# Designing a minibinder against a bacteriocin immunity protein

The surface this binder covers is mostly helical, with aromatic side chains, charged groups and a shallow stretch where glycines leave the backbone exposed. It belongs to a bacteriocin immunity protein from Carnobacteriaceae. The binder is a 94-residue helical miniprotein that meets it through helices 1 and 4. All structures and outcomes here are computed, and none has been measured.

Target sequence: MSEKEKREKLMDAMSAAYSDPEVKKERYIHQLILDLAKQLNKGKDAHAVYFHLSQELRGYALGNNSKMPESLSNLYELARDNQQDYRKSYFKPFWKNKDEVV

Starting binder: NEIIEDLQEIAKISRGIRDAVLNGDEEIINSFNDYLKEAAKKSEDLKKIYNLWKKFMKRVKKNKKDKEKLEKLIYQFREELLDLIEEIMKKERQ

The predicted pose of the binder on its target:
């Protein structure tokens, strides 16, 4: 999947989730989606947004017994499947500094 | 299961920690600290979460003026927290 396709799919899934009435009831997640969409439009790295969404939606799932609206579940699956490379880059210094992770 | 319920609540509360730390919202920070401290009395597994939180807050305190560094610390904390929550939940469900 090209970088352009990753960005387009991300924006499409975020738009679908933002428009979902069930997601609108989840004020924190609803506002987060809007804020991240604005950042993407300003040129933020799509991989960073994938990573941020993956973390937030994982926390939502763990807190809600894995129950979530279908549009959020779709967004989470997309984010989880596309965040791996950025996650590895982001955490490597933390894990590789000989237990300096204190 | 009381431990599972605490873990779910911690996951929910932690969603607000990013903004609270970046904005210096001491009321939210202290409320989360108090919750984790009380939860730590219930089990050694919940105590691990409180210890992780204390390590995180020490790093936050050292980097209050560096928002880029704070963002990285918050993401790292949240990843470790969610990993630990998931690990404990799997253990409790056996």

In the starting model, helix 1 lies against the target's Tyr28, Leu62 and Gly63. Helix 4 runs from the target's Tyr90, Phe91 and Phe94, past Arg87 and Arg58, to Leu62. Each mutant alters the binder and is compared with the running best, initially this starting design.

## Q76K, E79D and L82Y

The calculation favors Q76K, E79D and L82Y together, all on helix 4. Lys76 rests on the target's Phe91 and Phe94, as glutamine did. The shorter Asp79 keeps the salt bridges to target Arg58 and Arg87 but no longer reaches Phe51 or Gln55. Tyr82 replaces leucine over target Arg58, Gly59 and Leu62, where a flat ring plausibly suits the space above a glycine.

Elsewhere, binder Tyr75 loses its hydrogen bonds to target His52 and Gln55, while binder Gln8 gains one to Asn65. No single mutation can be credited, and all three carry forward as the running best.

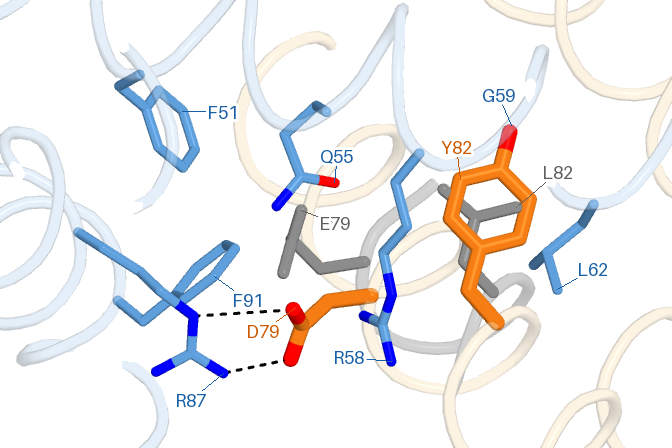
E79D and L82Y near target Arg58, Gly59, Leu62 and Arg87, with old side chains gray, new ones orange and target residues blue. Only one of the repeated predictions is pictured each time, with dashes for its possible hydrogen bonds; the discussion ignores those that don't recur across predictions.

## K69I

K69I makes no appreciable difference. Lys69, on helix 4, has no lasting contact with the target, and isoleucine only grazes target Phe94, probably burying too little to matter. Lysine stays.

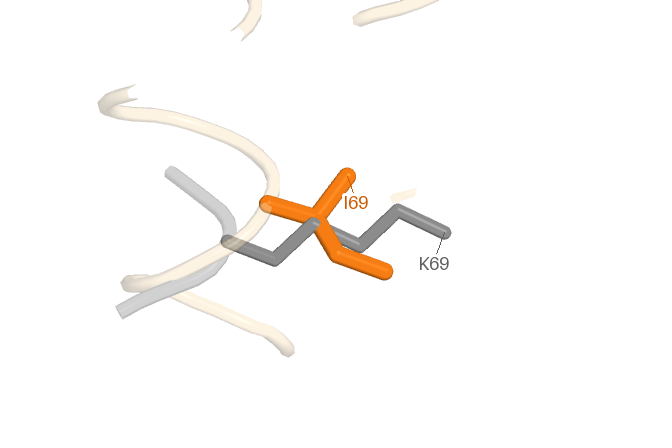
K69I, with no target residue near enough to be drawn.

## R15Y, K72M and M89I

The mutant combining R15Y, K72M and M89I is disfavored. On helix 1, Tyr15 keeps arginine's contacts with target Gly59 and Tyr60, adds Tyr28 and hydrogen-bonds to the Tyr60 backbone. On helix 4, Met72 lies on target Tyr90 and Phe94 just as lysine did, while Ile89 gives up methionine's faint touch on Leu62. Binder Gln8 also loses its bond to target Asn65. These contacts do not single out a cause, and the whole set is dropped.

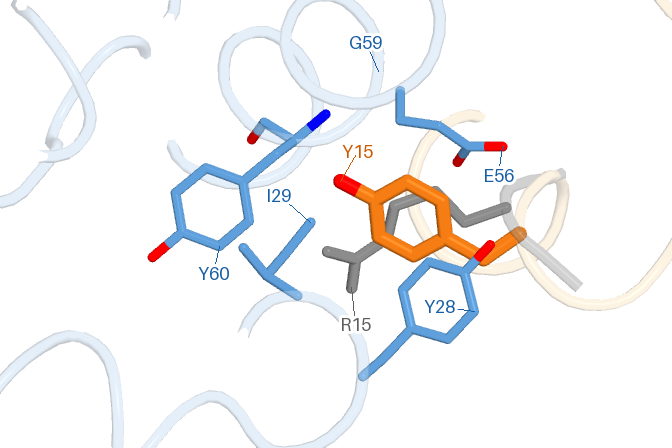
R15Y beside target Tyr28, Gly59 and Tyr60.

## E86V

The calculation is indifferent to E86V. Valine preserves this helix 4 position's packing on target Leu62 but cannot form glutamate's salt bridge to Arg58, and binder Asp79 loses its bridge to that arginine too. Binder Asp83 remains nearby, which may explain the tolerance. Glu86 is retained.

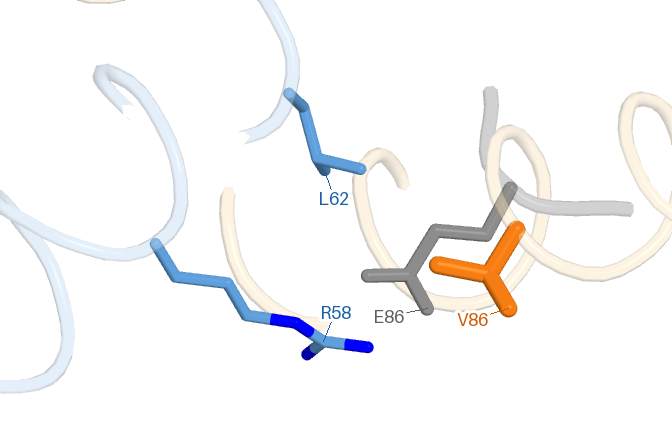
E86V next to target Arg58 and Leu62.

## K12R

With K12R, the outcome is essentially unchanged. Both side chains reach from helix 1 to target Gly63, and arginine adds a hydrogen bond to its backbone. Such a bond may do little more than replace one with water. The running best keeps lysine.

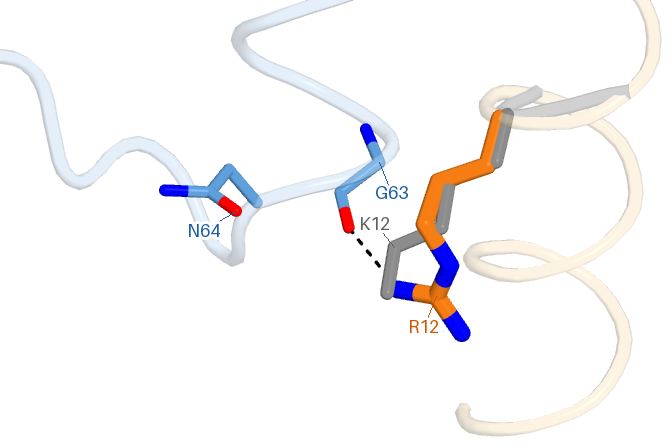
K12R near target Gly63 and Asn64.

## K76E, Y82L and R93K

Together, K76E, Y82L and R93K are disfavored by the calculation. On helix 4, Glu76 still lies against target Phe91 and Phe94, Leu82 still covers Arg58, Gly59 and Leu62, and Lys93 loses arginine's slight touch on Asn65. Binder Tyr75 recovers its hydrogen bonds, but other pairings go: binder Gln8 with target Asn65, Asp79 with Arg58, and Ile85 with Leu62.

An acid against aromatic rings could be costly, as could the smaller side chain at 82, but this mutant cannot separate them. None of the mutations is kept.

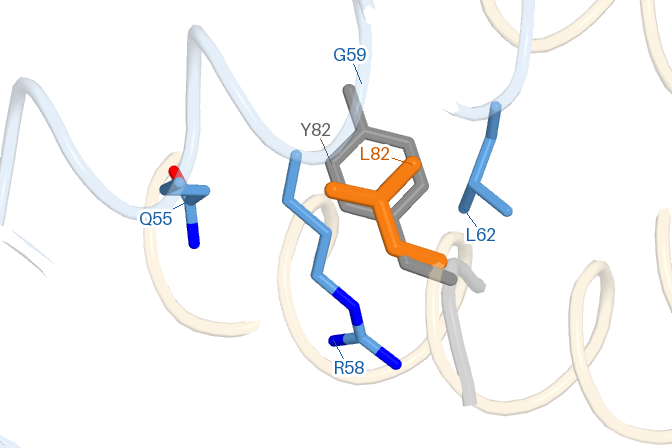
Y82L against target Gln55, Arg58, Gly59 and Leu62.

## A11G

A11G is disfavored. The methyl group of Ala11, on helix 1, sits against target Leu62, whereas glycine merely brushes Gly59 and Gly63. Binder Glu86 also slips off Leu62. The likely costs are poorer cover for that leucine and glycine's tendency to loosen a helix, and alanine stays.

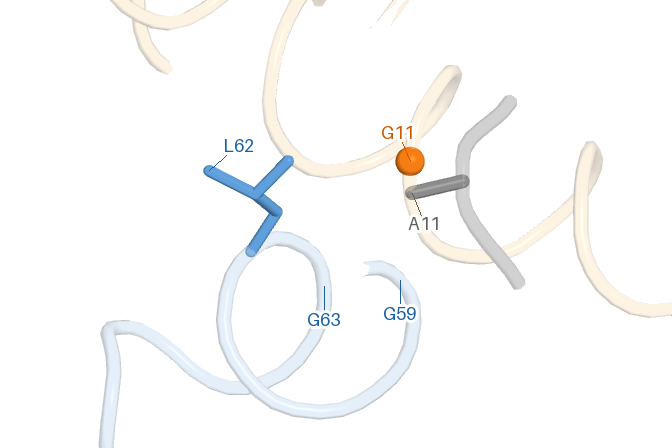
A11G facing target Gly59, Leu62 and Gly63.

## K12E

Reversing a helix 1 charge with K12E is neither favored nor disfavored. Lysine's packing on target Gly63 gives way to glancing contacts with Gly63 and Asn64. Since lysine, arginine and glutamate all fare alike, charge seems unimportant here. Lys12 remains.

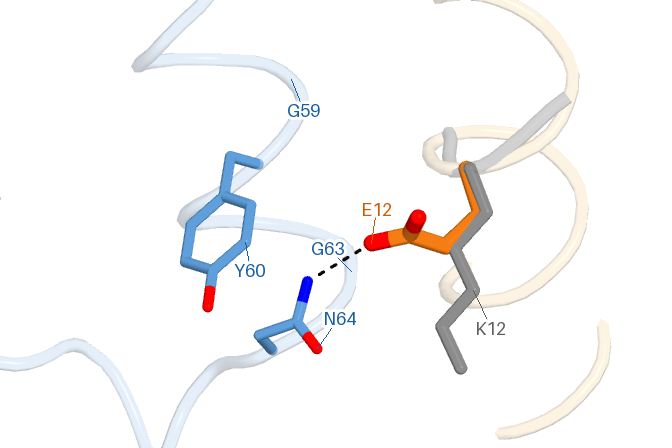
K12E near target Gly63 and Asn64.

## K76L

The calculation favors K76L. Leucine touches the same target residues as lysine, Phe91 and Phe94, so the gain probably lies in the kind of contact: a branched hydrocarbon can settle against those rings without bringing a charge along. This helix 4 mutant becomes the running best.

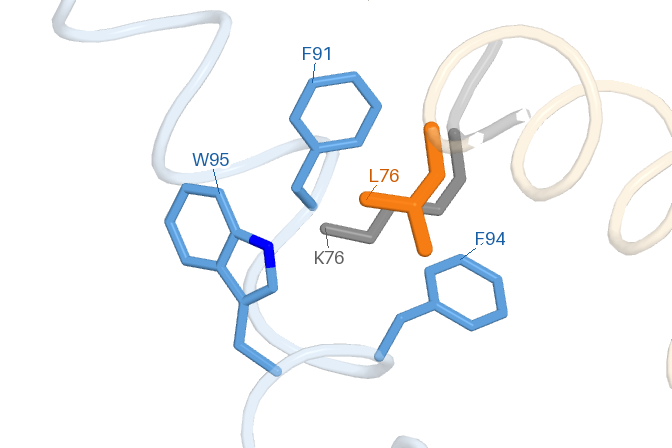
K76L beside target Phe91, Phe94 and Trp95.

## R15Q

R15Q is favored as well. Where arginine lay on target Gly59 and Tyr60, Gln15 packs against Tyr28, with a backbone hydrogen bond between the two residues. Binder Tyr75 trades a hydrogen bond to target Glu56 for bonds to His52 and Gln55. Binder Gln8 moves from target Asn65 to Gly63, and Asp79 leaves Phe91.

Arginine made the same Tyr28 contacts in the starting design, so they are not unique to glutamine. A shorter, neutral side chain may simply let both helices seat more comfortably. Gln15 joins the running best.

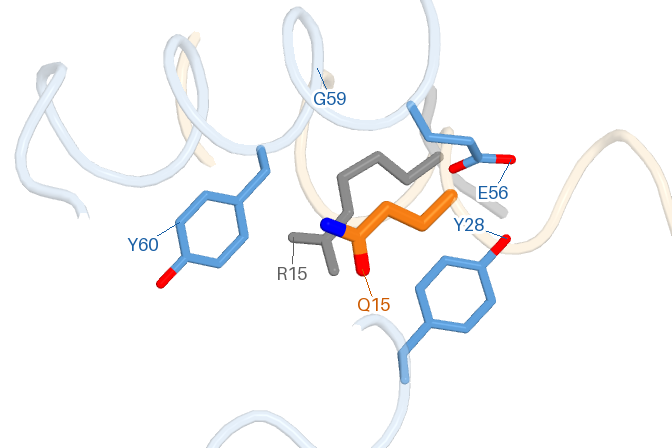
R15Q among target Tyr28, Glu56, Gly59 and Tyr60.

## N63Y, L73I and L76K

Combining N63Y, L73I and L76K leaves the result about level. Tyr63, on helix 3, gains a hydrogen bond to target Glu100, and Ile73, on helix 4, packs on Phe94, where neither predecessor had a stable contact. Lys76 takes leucine's place on target Phe91. Because leucine was favored over lysine on its own, the new contacts may be offsetting that reversal, though neither is tested alone. The running best is unchanged.

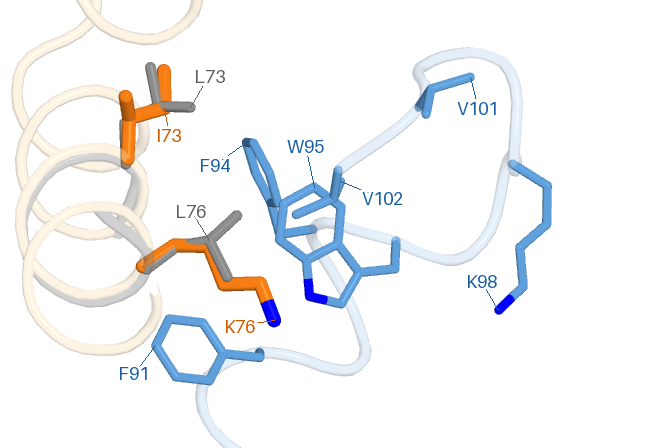
L76K and L73I near target Phe91, Phe94 and Trp95.

## E26K

E26K has no clear effect. Neither side chain engages the target from this position on helix 2, and although binder Asp79 regains contact with target Phe91, no benefit follows. Glutamate is kept.

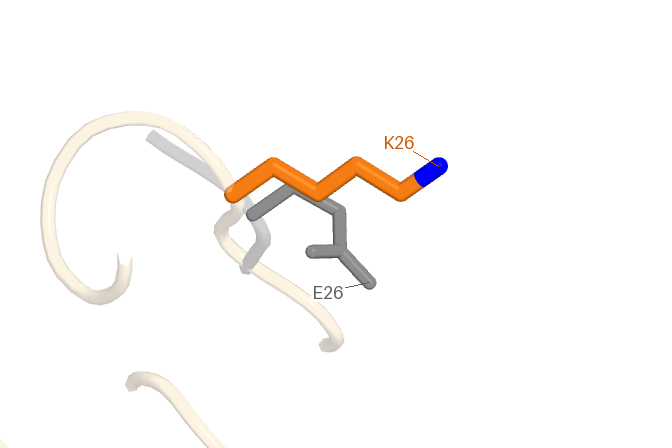
E26K, with no target residue close enough to appear.

## E68Q

The calculation shows no preference over E68Q. This helix 4 position makes no sustained target contact with or without its charge, and it stays as glutamate.

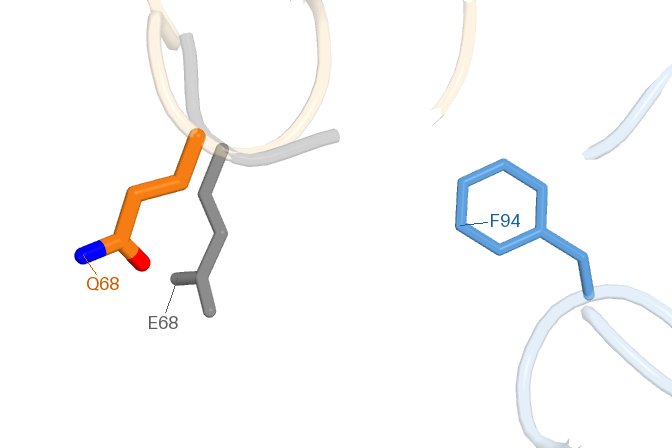
E68Q with target Phe94.

## K55H

K55H also comes out even. Neither lysine nor histidine holds a contact with the target from this site on helix 3. Binder Tyr75 loses its hydrogen bond to target His52 at no evident cost, suggesting that the bond is dispensable. The mutation is not adopted.

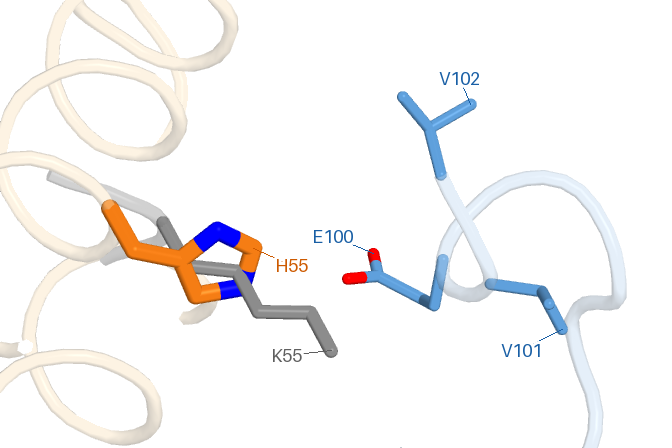
K55H with target Glu100, Val101 and Val102.

## Y82R

Y82R is strongly disfavored by the calculation. Arginine still spans target Arg58, Gly59 and Leu62, and even hydrogen-bonds to the Gln55 backbone. However, it replaces a ring with a flexible, positive side chain beside Arg58, probably incurring both repulsion and the cost of burying a charge. Helix 1 contacts shift too, with binder Gln15 leaving target Tyr28 for Glu56 and Gly59. Tyr82 stays.

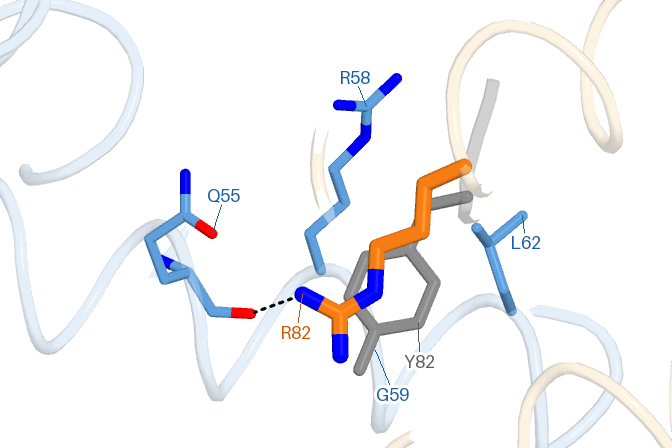
Y82R over target Gln55, Arg58, Gly59 and Leu62.

## D83L

The calculation disfavors D83L. Asp83, on helix 4, forms a salt bridge with target Arg58, and leucine can only lean against that side chain. Binder Asp79 picks up target Phe91 while Tyr75 loses its bond to His52, but similar shifts were harmless in other mutants. The missing charge pair is therefore the likelier cause, and aspartate is retained.

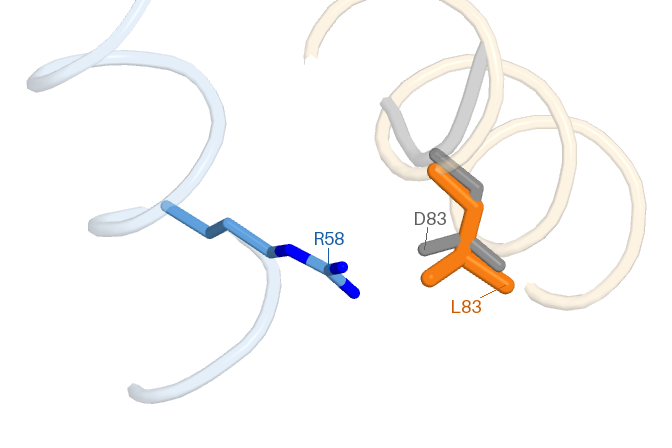
D83L next to target Arg58.

## The final design

The best design overall carries R15Q, Q76L, E79D and L82Y. The calculation strongly favors it over the start, and its interface is predicted with confidence.

Final binder: NEIIEDLQEIAKISQGIRDAVLNGDEEIINSFNDYLKEAAKKSEDLKKIYNLWKKFMKRVKKNKKDKEKLEKLIYLFRDELYDLIEEIMKKERQ

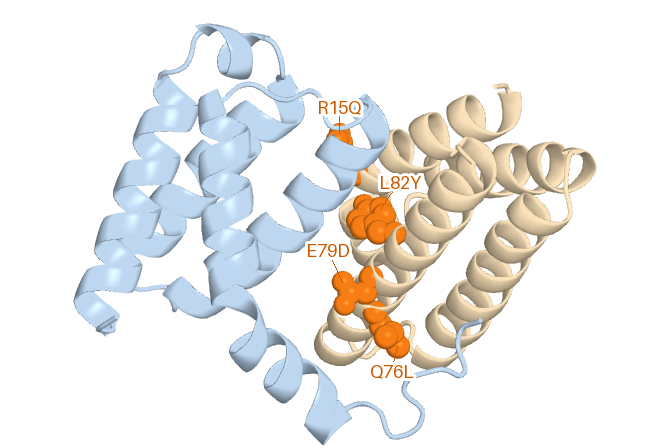
The final complex, with the target pale blue, the binder pale orange and side chains that differ from the start as orange spheres.

## What this target wants

The predictions favor an interface carried mainly by helix 4. Binder Tyr82 covers target Gln55, Arg58, Gly59 and Leu62, and an uncharged ring appears to suit that site. Leucine is preferred to lysine at binder position 76, against target Phe91. Binder Tyr75 nestles among target Phe51, His52, Gln55, Tyr90 and Phe91, though it was never mutated.

The target's arginines appear to call for acids, with binder Asp83 facing Arg58 and Asp79 facing Arg87, while the charge on Glu86 is more expendable. On helix 1, the predictions favor Ala11 against target Leu62 and a neutral Gln15 beside Tyr28.

They argue against arginine at binder position 82 above all, and also against glycine at 11 and leucine at 83. The mutations tried at binder positions 12, 26, 55, 68 and 69 change little, and an added hydrogen bond does not by itself promise better predicted binding.